Designing an antibody Fv against a cupin barrel protein

The site on this target, a Cupin 2 conserved barrel domain-containing protein from Rhodospirillales, posed a mixed chemical problem. Its strands presented aliphatic side chains and a tryptophan alongside lysine and arginine, while its loops were rich in histidine, aspartate and threonine. A binder had to cover nonpolar surface without leaving buried polar groups short of partners.

Target sequence: MSVQAYHQSLETKGYDAPVEKTWTPHRLNDTHTHDVDLYLYILDGEMTVSGPGYSTVCRPGDTIEVPGSQDHVEQVGDQGVRFLVATRPAGA

Starting Fv: VH: QVQLVQSGAEVKKPGSSVKVSCKASGGNFDIDVISWVRQAPGQGLEWMGGIDVIYSYTNYAQKFQGRVTITADESTSTAYMELSSLRSEDTAVYYCARILIEKRRGGYHRPYALDIWGQGTTVTVSS VL: QSALTQPASVSASPGQSITISCTGTSSEIGNTKYISWYQQHPGKAPKLLIFDVSKRPSGVSHRFSGSKSGNTASLTISGLQAEDEADYYCASGPSSTTRVFGTGTKVTVL

The predicted pose of the binder on its target:
């Protein structure tokens, strides 16, 4: 997906304006939840997002949505990851 | 162990800005939520806004929207609150507070209650 | 955004029990588990007493208990002691970055 398509989809999906994050190599956000839905777009590097019944390696151009209240893990790859993240109220 | 240390007291003139720092030690700042809460003399607690550090997601109380900016610097484990266009009614003690994080087998629980509070920063706005 | 409603003051003699109410909307109180209570002594930062409606953090006395019914949360202080004289605030956190505090209750020990 292009970054322009990601930005256009934010309005349709009801997400707030995204922010850019950079996480260091090998960072592990161990199993946790949040009370917002997340919508990520990978700009550079990679990370693996895992939850109930899935484990997805996200690379530049990939997107992933993580529902609020869902247990998940984020594991950053060897080169770090730079990404956009947008949020919206959970349960939308 | 887990502490929040705020910057020192400030005396400001109307129309100026103040930026208060909140340095965390101990715990996992990377998965934190930091709220800013103020208390005017003789008054109750007033939530101003907060930041979820992991996602850099902010929300502000409507009363402060447009005047408050909350940021976090993961490399220094420090959150900031900047309030602009100060008025005399902004005279208050400003607290930062972090959420309770319960470490569990195989993860974390974040009930969003404000567990650890900074010592408070007195901001006095007078001409 | 409006504050949650609490009584302005409550008083009782040592050894008695008191209950402080905290009333809001269904979104603020009725439909959320993220209800917390704070104690504040004069000149001090607030201290967390109760989270998730009824749970106590480590180090908080069993004399403090929390509950919820409909759109009203309650803090009960049993076996009232002189050190319990303070201001008490409820809060709801309908999201990770949003809080609504109650108006506060001054507790006086007679």
């Amino acid at each position: 997906m292009s970054v322009q398509a990601y930005h256009q989809s934010l309005e349709t999906k009801g997400y707030d304006a995204p922010v850019e994050k950079t996480w260091t190599p090998h960072r592990l956000n161990d199993t946790h939840t949040h009370d917002v839905d997340l919508y990520l777009y990978i700009l550079d590097g990679e990370m693996t997002v895992s939850g109930p019944g899935y484990s997805t390696v996200c690379r530049p151009g990939d997107t992933i949505e993580v529902p609020g209240s869902q247990d998940h893990v984020e594991q950053v790859g060897d080169q770090g990851v730079r990404f956009l993240v947008a949020t919206r109220p959970a349960g939308a | 162990q887990v502490q929040l240390v705020q910057s020192g007291a400030e005396v400001k003139k109307p129309g100026s800005s103040v930026k208060v720092s909140c340095k965390a030690s101990g715990g996992n700042f990377d998965i934190d939520v930091i709220s800013w809460v103020r208390q005017a003399p003789g008054q109750g607690l007033e939530w101003m806004g907060g930041i979820d550090v992991i996602y850099s997601y902010t929300n502000y109380a409507q009363k402060f929207q447009g005047r408050v900016t909350i940021t976090a610097d993961e490399s220094t484990s420090t959150a900031y609150m900047e309030l602009s266009s100060l008025r005399s009614e902004d005279t208050a003690v400003y607290y930062c507070a972090r959420i309770l994080i319960e470490k569990r087998r195989g993860g974390y629980h974040r009930p969003y209650a404000l567990d650890i509070w900074g010592q408070g920063t007195t901001v006095t706005v007078s001409s | 955004q409006s504050a949650l409603t609490q009584p302005a003051s409550v008083s009782a003699s040592p050894g008695q029990s008191i209950t402080i109410s905290c009333t809001g909307t269904s979104s603020e109180i009725g439909n959320t588990k993220y209800i917390s209570w704070y104690q504040q002594h004069p000149g001090k930062a607030p201290k967390l007493l109760i989270f998730d409606v009824s749970k106590r953090p480590s180090g908080v006395s069993h004399r403090f208990s929390g509950s919820k019914s409909g759109n009203t949360a309650s803090l009960t202080i049993s076996g009232l002691q002189a050190e319990d004289e303070a201001d008490y605030y409820c809060a709801s956190g309908p999201s990770s970055t949003t809080r609504v505090f109650g108006t506060g209750t001054k507790v006086t020990v007679l």

All structures and binding effects described here were computed, not measured. Binder residues carry HC (heavy chain) or LC (light chain), and unprefixed residues belong to the target. Numbering is sequential along each chain. Each variant was built on the incumbent, the best design so far, and compared with it.

The first variant was HC Y55I+Y108A+R110K. HC Y55, in CDR-H2, had hydrogen-bonded to H32 and H72 and rested against H34 and L38. In CDR-H3, HC Y108 had paired backbones with T31, and HC R110 had grazed T33. The variant was predicted to bind better and became the incumbent. HC I55 lay against H34, L38 and V85, HC A108 kept only glancing contacts, and HC K110 bonded to the T33 backbone. H34 also gained contacts with HC D52 and HC I54, while HC D30 lost its backbone bond to R27. Isoleucine plausibly suited the aliphatic patch, although its contribution was not isolated.

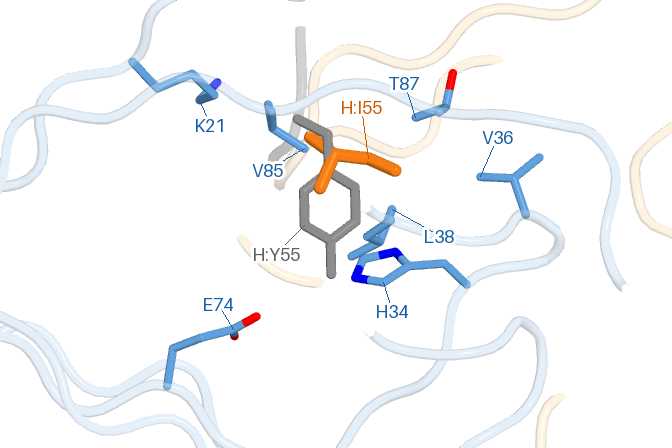
HC Y55I, with the old side chain gray, the new one orange, and target residues including H34, L38 and V85 blue. Each close-up shows one of several predicted models, with close polar atoms joined by dashes; the text goes by what most predictions agree on, which may be fewer bonds.

HC I54L+Y57F altered an isoleucine that touched W23, H32 and H34 and bonded through its backbone to K21, and a tyrosine that covered V36 and T87. Predicted binding was about the same, so the incumbent stayed. HC L54 lost the K21 bond but added N29, and HC F57 kept the tyrosine's partners, suggesting that the hydroxyl was dispensable.

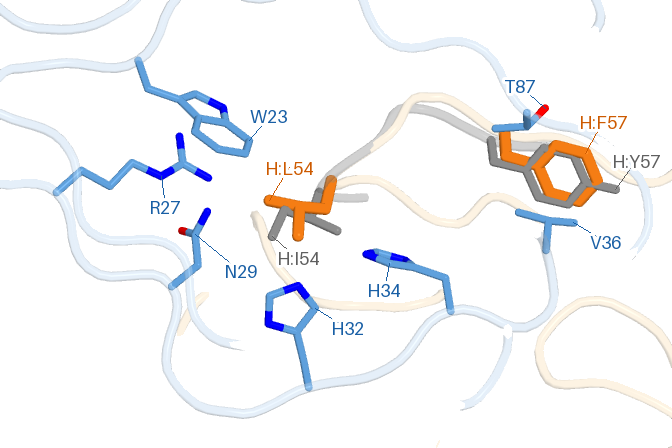
HC I54L+Y57F with target W23, N29, H32, H34, V36 and T87.

In HC I31F+S56W+Y112V, the isoleucine had no stable partner, the serine hydrogen-bonded to K21, and the tyrosine to D35. This combination was predicted to bind far worse. HC W56 only brushed K21, and the other new residues made no lasting contact. LC T97 gained a bond to D35, while HC K110 lost its bond to T33. Tryptophan was probably a poor replacement for a small polar group beside lysine.

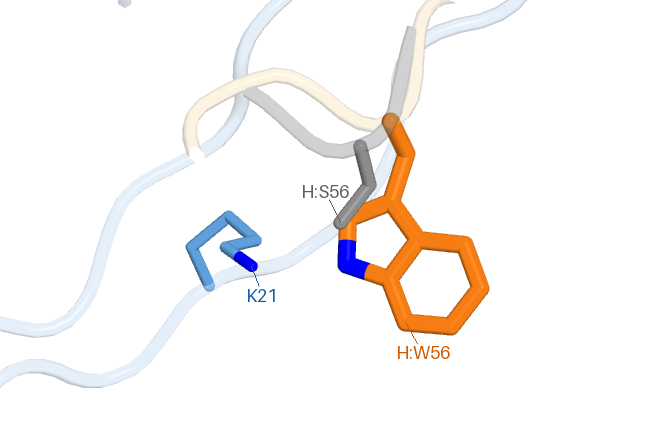
HC S56W with target K21.

HC S56H+Y57H replaced the serine bonded to K21 and the ring lying over V36 and T87. Much weaker binding was predicted. HC H56 scarcely reached K21 and HC H57 retained only V36, so lost hydrogen bonding and reduced packing may both have contributed.

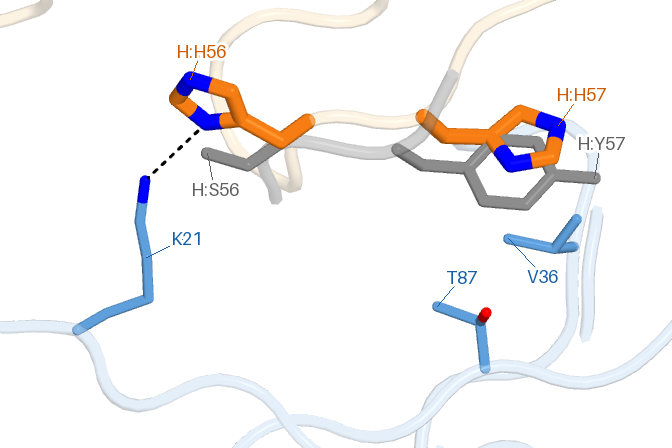
HC S56H+Y57H with target K21, V36 and T87.

HC I31Y+Y57P changed the unengaged isoleucine and the same ring over V36 and T87. The variant was predicted to bind far worse and could not be placed reliably on the target. Proline removes the aromatic surface and restricts the backbone, which may have distorted CDR-H2.

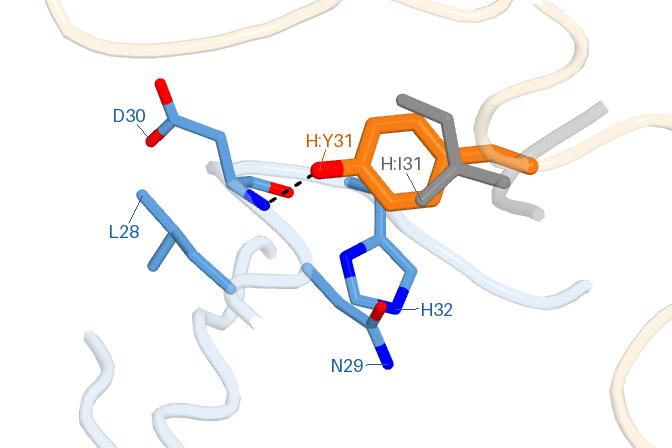
HC I31Y with target L28, N29, D30 and H32.

HC S56I + LC S96T exchanged serines that hydrogen-bonded to K21 and D35, respectively. Predicted binding fell sharply. LC T96 preserved the D35 bonds, whereas HC I56 merely leaned on K21, and HC Y57 lost T87. The heavy-chain substitution was thus the likelier cause.

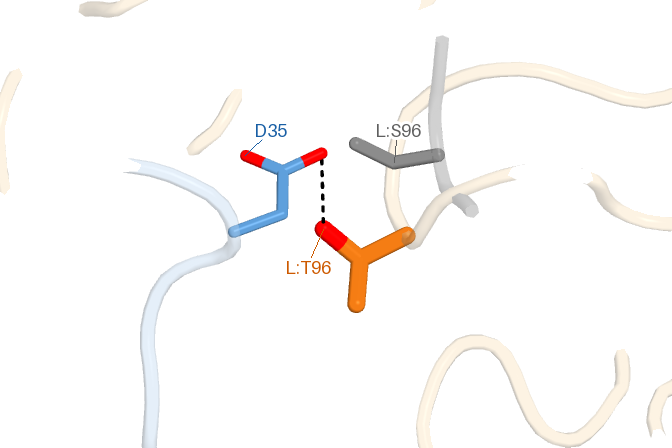
LC S96T with target D35.

Next came HC I55V+Y57F+K103I. The isoleucine had contacted H34, L38 and V85, the tyrosine V36 and T87, and the lysine nothing consistently. The prediction was for far worse binding. HC V55 kept the same neighbors, HC F57 lost T87, and HC I103 stayed unengaged. Since phenylalanine had been tolerated earlier, looser filling by valine or removal of the lysine may have mattered, but the contacts did not explain so large a drop.

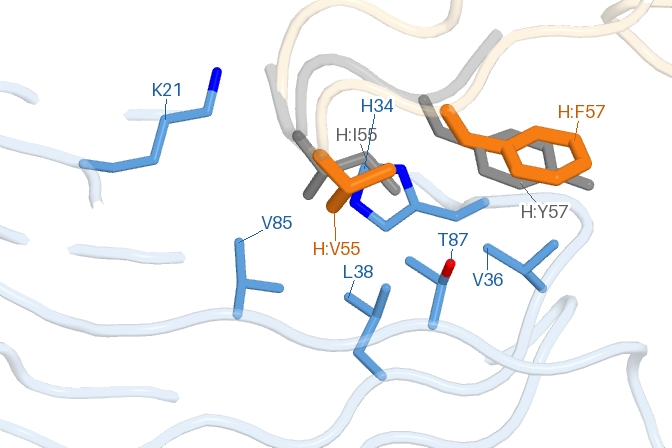
HC I55V+Y57F with target H34, V36, L38, V85 and T87.

HC I31L+S56R+G106S involved the partnerless isoleucine, the serine bonded to K21, and a glycine that skimmed D71. It was predicted to bind much worse, with no dependable binding geometry. Arginine beside K21 would bring positive charges together, one possible cause.

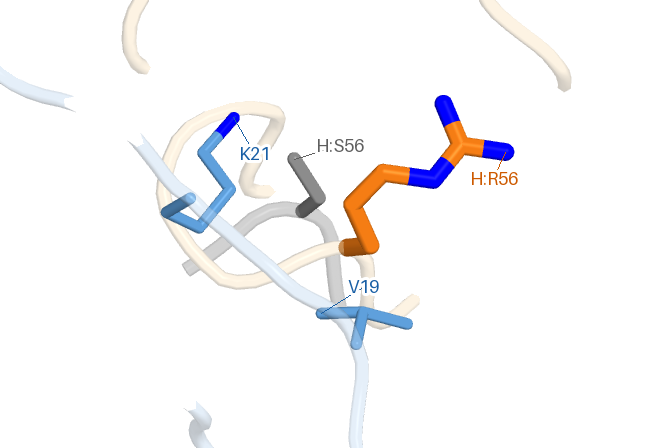
HC S56R with target V19 and K21.

HC D30L+D52L replaced aspartates that formed a salt bridge with R27 and a hydrogen bond with H34, respectively. Modelled binding was far worse, and the arrangement of the complex was uncertain. Leucine can make neither interaction, which probably left these polar target groups poorly matched.

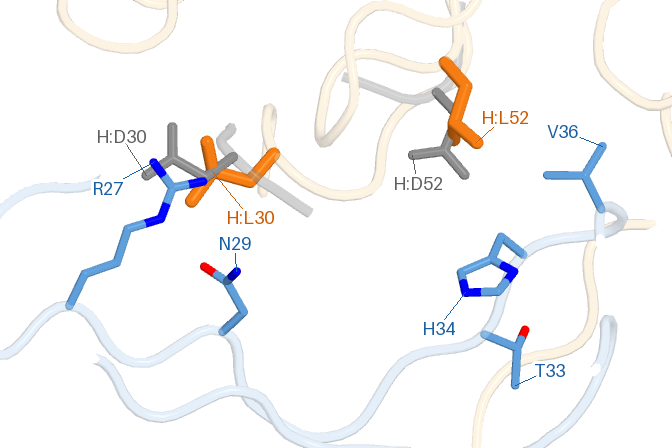
HC D30L+D52L with target R27, N29, T33, H34 and V36.

HC I31V + LC S96A changed the unengaged isoleucine and a CDR-L3 serine that held D35 through both backbone and hydroxyl. The variant was predicted to bind about as well as the incumbent and was not carried forward. LC A96 kept the backbone bond, and a new bond from LC T97 to D35 may have made up for the missing hydroxyl.

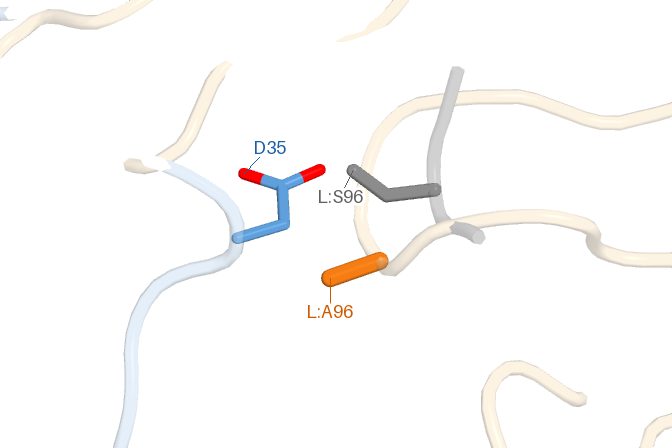
LC S96A with target D35.

HC D52H+I55Y acted on the aspartate bonded to H34 and the isoleucine against H34, L38 and V85. Binding was predicted to be far worse. HC Y55 kept those neighbors, reached W23, and hydrogen-bonded to target H32, H72 and E74. However, HC H52 only grazed H34 and D35, and HC I54 lost H34. The tyrosine's added bonds apparently did not offset the disruption around H34.

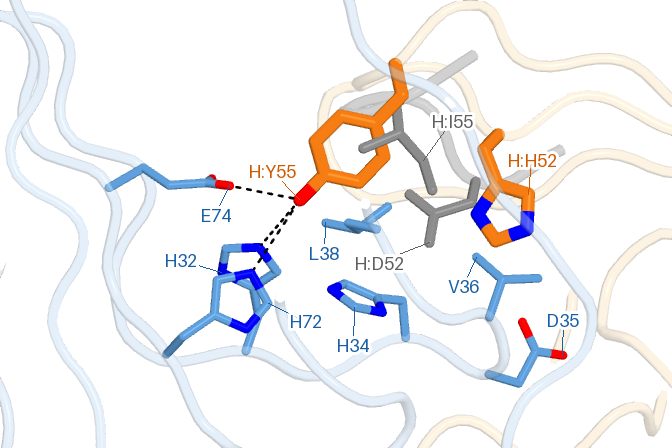
HC D52H+I55Y with target H32, H34, D35, L38, H72 and E74.

HC D52N+I55S changed the same partners of H34 and the aliphatic patch. This pair was also predicted to bind far worse, and no trustworthy complex emerged. Serine would cover little of L38 and V85, and neutral asparagine may have been a weaker partner for H34.

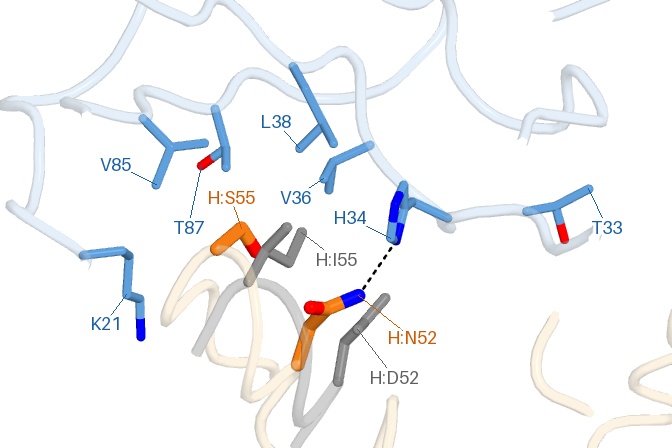
HC D52N+I55S with target H34, V36, L38 and V85.

In HC I54D+K110Y, the isoleucine had touched W23, H32 and H34, with a backbone bond to K21, and the lysine had bonded to the T33 backbone. The variant was predicted to bind worse. HC D54 kept only W23 while gaining a salt bridge to R27, and HC Y110 settled against H32 instead of T33. The new charge pair seemingly did not repay the lost packing and hydrogen bonds.

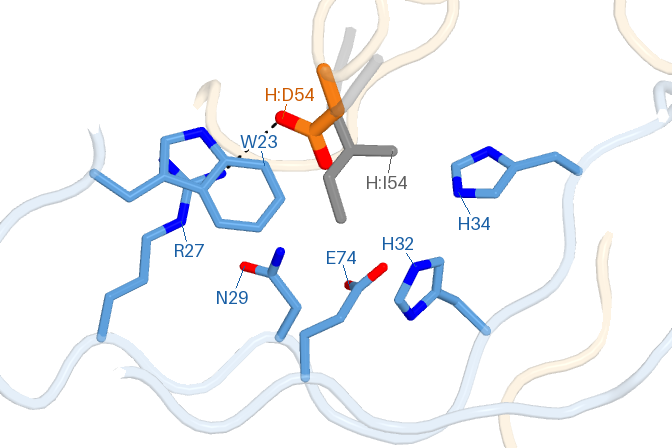
HC I54D with target W23, R27, H32 and H34.

HC I55V+G107V+Y112F altered the isoleucine on H34, L38 and V85, a glycine lightly touching T31 and D71, and the tyrosine bonded to D35. Worse binding was predicted. Both valines kept their predecessors' contacts, while HC F112 lost D35. Either that loss or the smaller side chain at HC 55 could have been responsible.

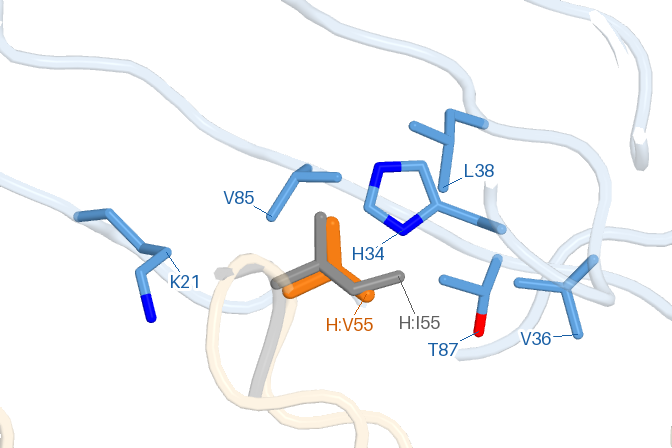
HC I55V with target H34, L38 and V85.

HC D52H+K110A + LC S96R replaced hydrogen-bond partners of H34, T33 and D35, respectively. The result was a large fall in predicted binding, with placement too uncertain to assign contacts. Disturbing so much of the polar network along one target loop was a plausible cause.

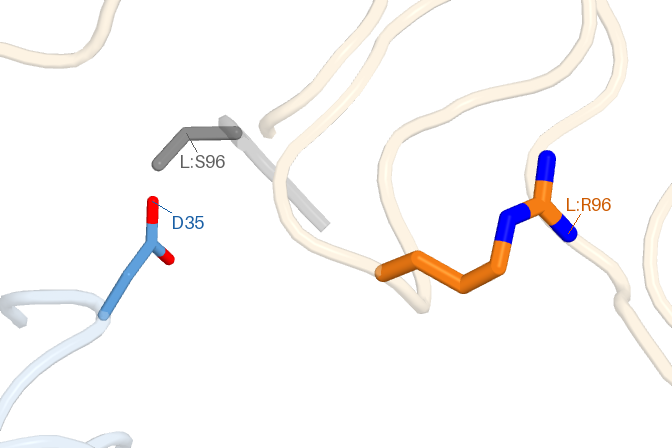
LC S96R with target D35, the variant superimposed on the incumbent's pose.

HC D30Y+Y112L exchanged the aspartate paired with R27 and the tyrosine bonded to D35. Predicted binding hardly changed, and the incumbent was retained. HC Y30 lay against R27, perhaps compensating for the salt bridge, as aromatic rings often pair well with arginine. HC L112 made no stable contact, suggesting that this position's bond to D35 was not essential.

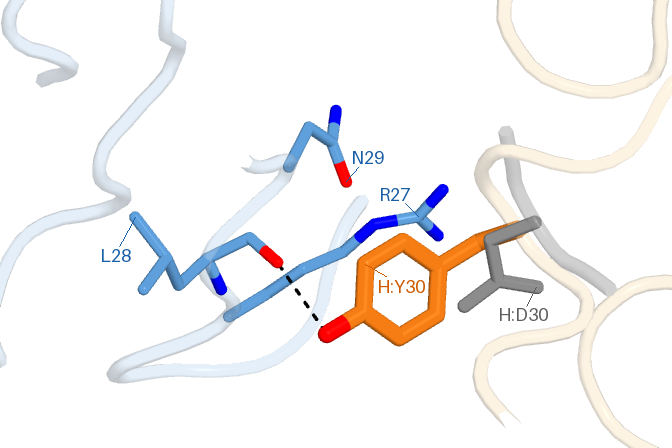
HC D30Y with target R27, L28 and N29.

HC A108D + LC S96T changed an alanine that brushed T31, T33 and D71, and the serine bonded to D35. This variant was predicted to bind better and became the incumbent. LC T96 kept the D35 bonds, while HC D108 had no persistent partner. HC I101 now met H32, HC E102 touched target D30 despite their like charges, and HC K110 released T33. CDR-H3 may have settled into a better arrangement, but neither substitution could be credited alone.

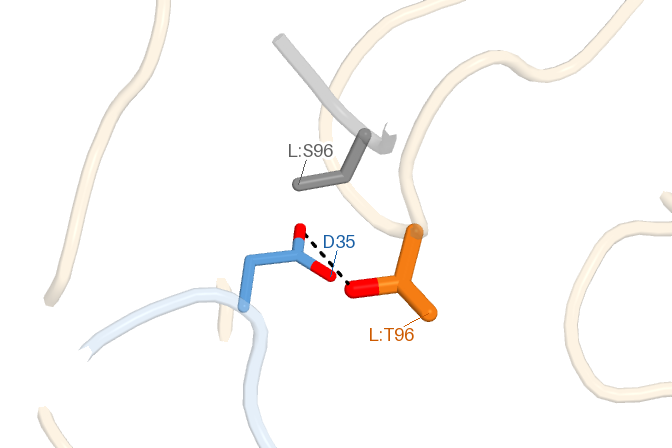
LC S96T with target D35.

That incumbent was the best design overall. It carried HC Y55I+Y108D+R110K + LC S96T relative to the starting Fv and was predicted to bind far better than it, with a confidently modelled interface.

Final Fv: VH: QVQLVQSGAEVKKPGSSVKVSCKASGGNFDIDVISWVRQAPGQGLEWMGGIDVIISYTNYAQKFQGRVTITADESTSTAYMELSSLRSEDTAVYYCARILIEKRRGGDHKPYALDIWGQGTTVTVSS VL: QSALTQPASVSASPGQSITISCTGTSSEIGNTKYISWYQQHPGKAPKLLIFDVSKRPSGVSHRFSGSKSGNTASLTISGLQAEDEADYYCASGPSTTTRVFGTGTKVTVL

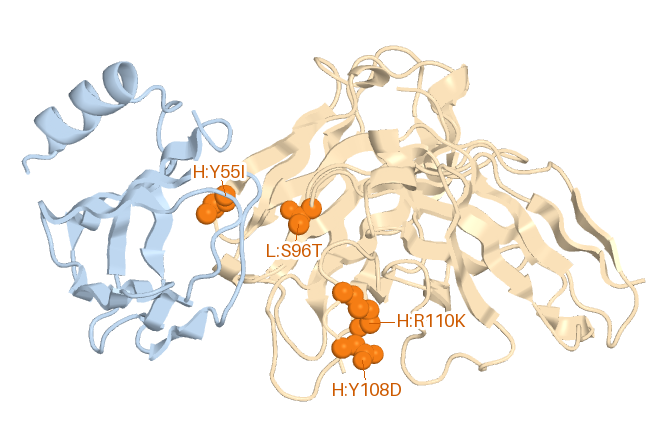
The final complex, with the target pale blue, the binder pale orange, and side chains that differ from the start as orange spheres.

The predictions favored an interface centered on CDR-H2, although substitutions always came in groups, so each positional preference is an inference. Its nonpolar core was isoleucine at HC 55 against H34, L38 and V85, isoleucine or leucine at HC 54 against W23, H32 and H34, and tyrosine, or possibly phenylalanine, at HC 57 over V36 and T87. Small polar side chains completed it, with aspartate at HC 52 for H34 and serine at HC 56 for K21.

Around that core, the favored design paired HC D30 with R27, framework HC E74 with K21 and R27, and HC K103 with D71 and the T31 backbone. LC S95, LC T96 and LC T97 supplied hydrogen bonds to D35. There appeared to be some latitude at HC 30, 31 and 112, and among small residues at LC 96. The predictions argued against enlarging HC S56, replacing HC D52, shrinking HC I55, putting aspartate at HC 54, or putting histidine or proline at HC 57.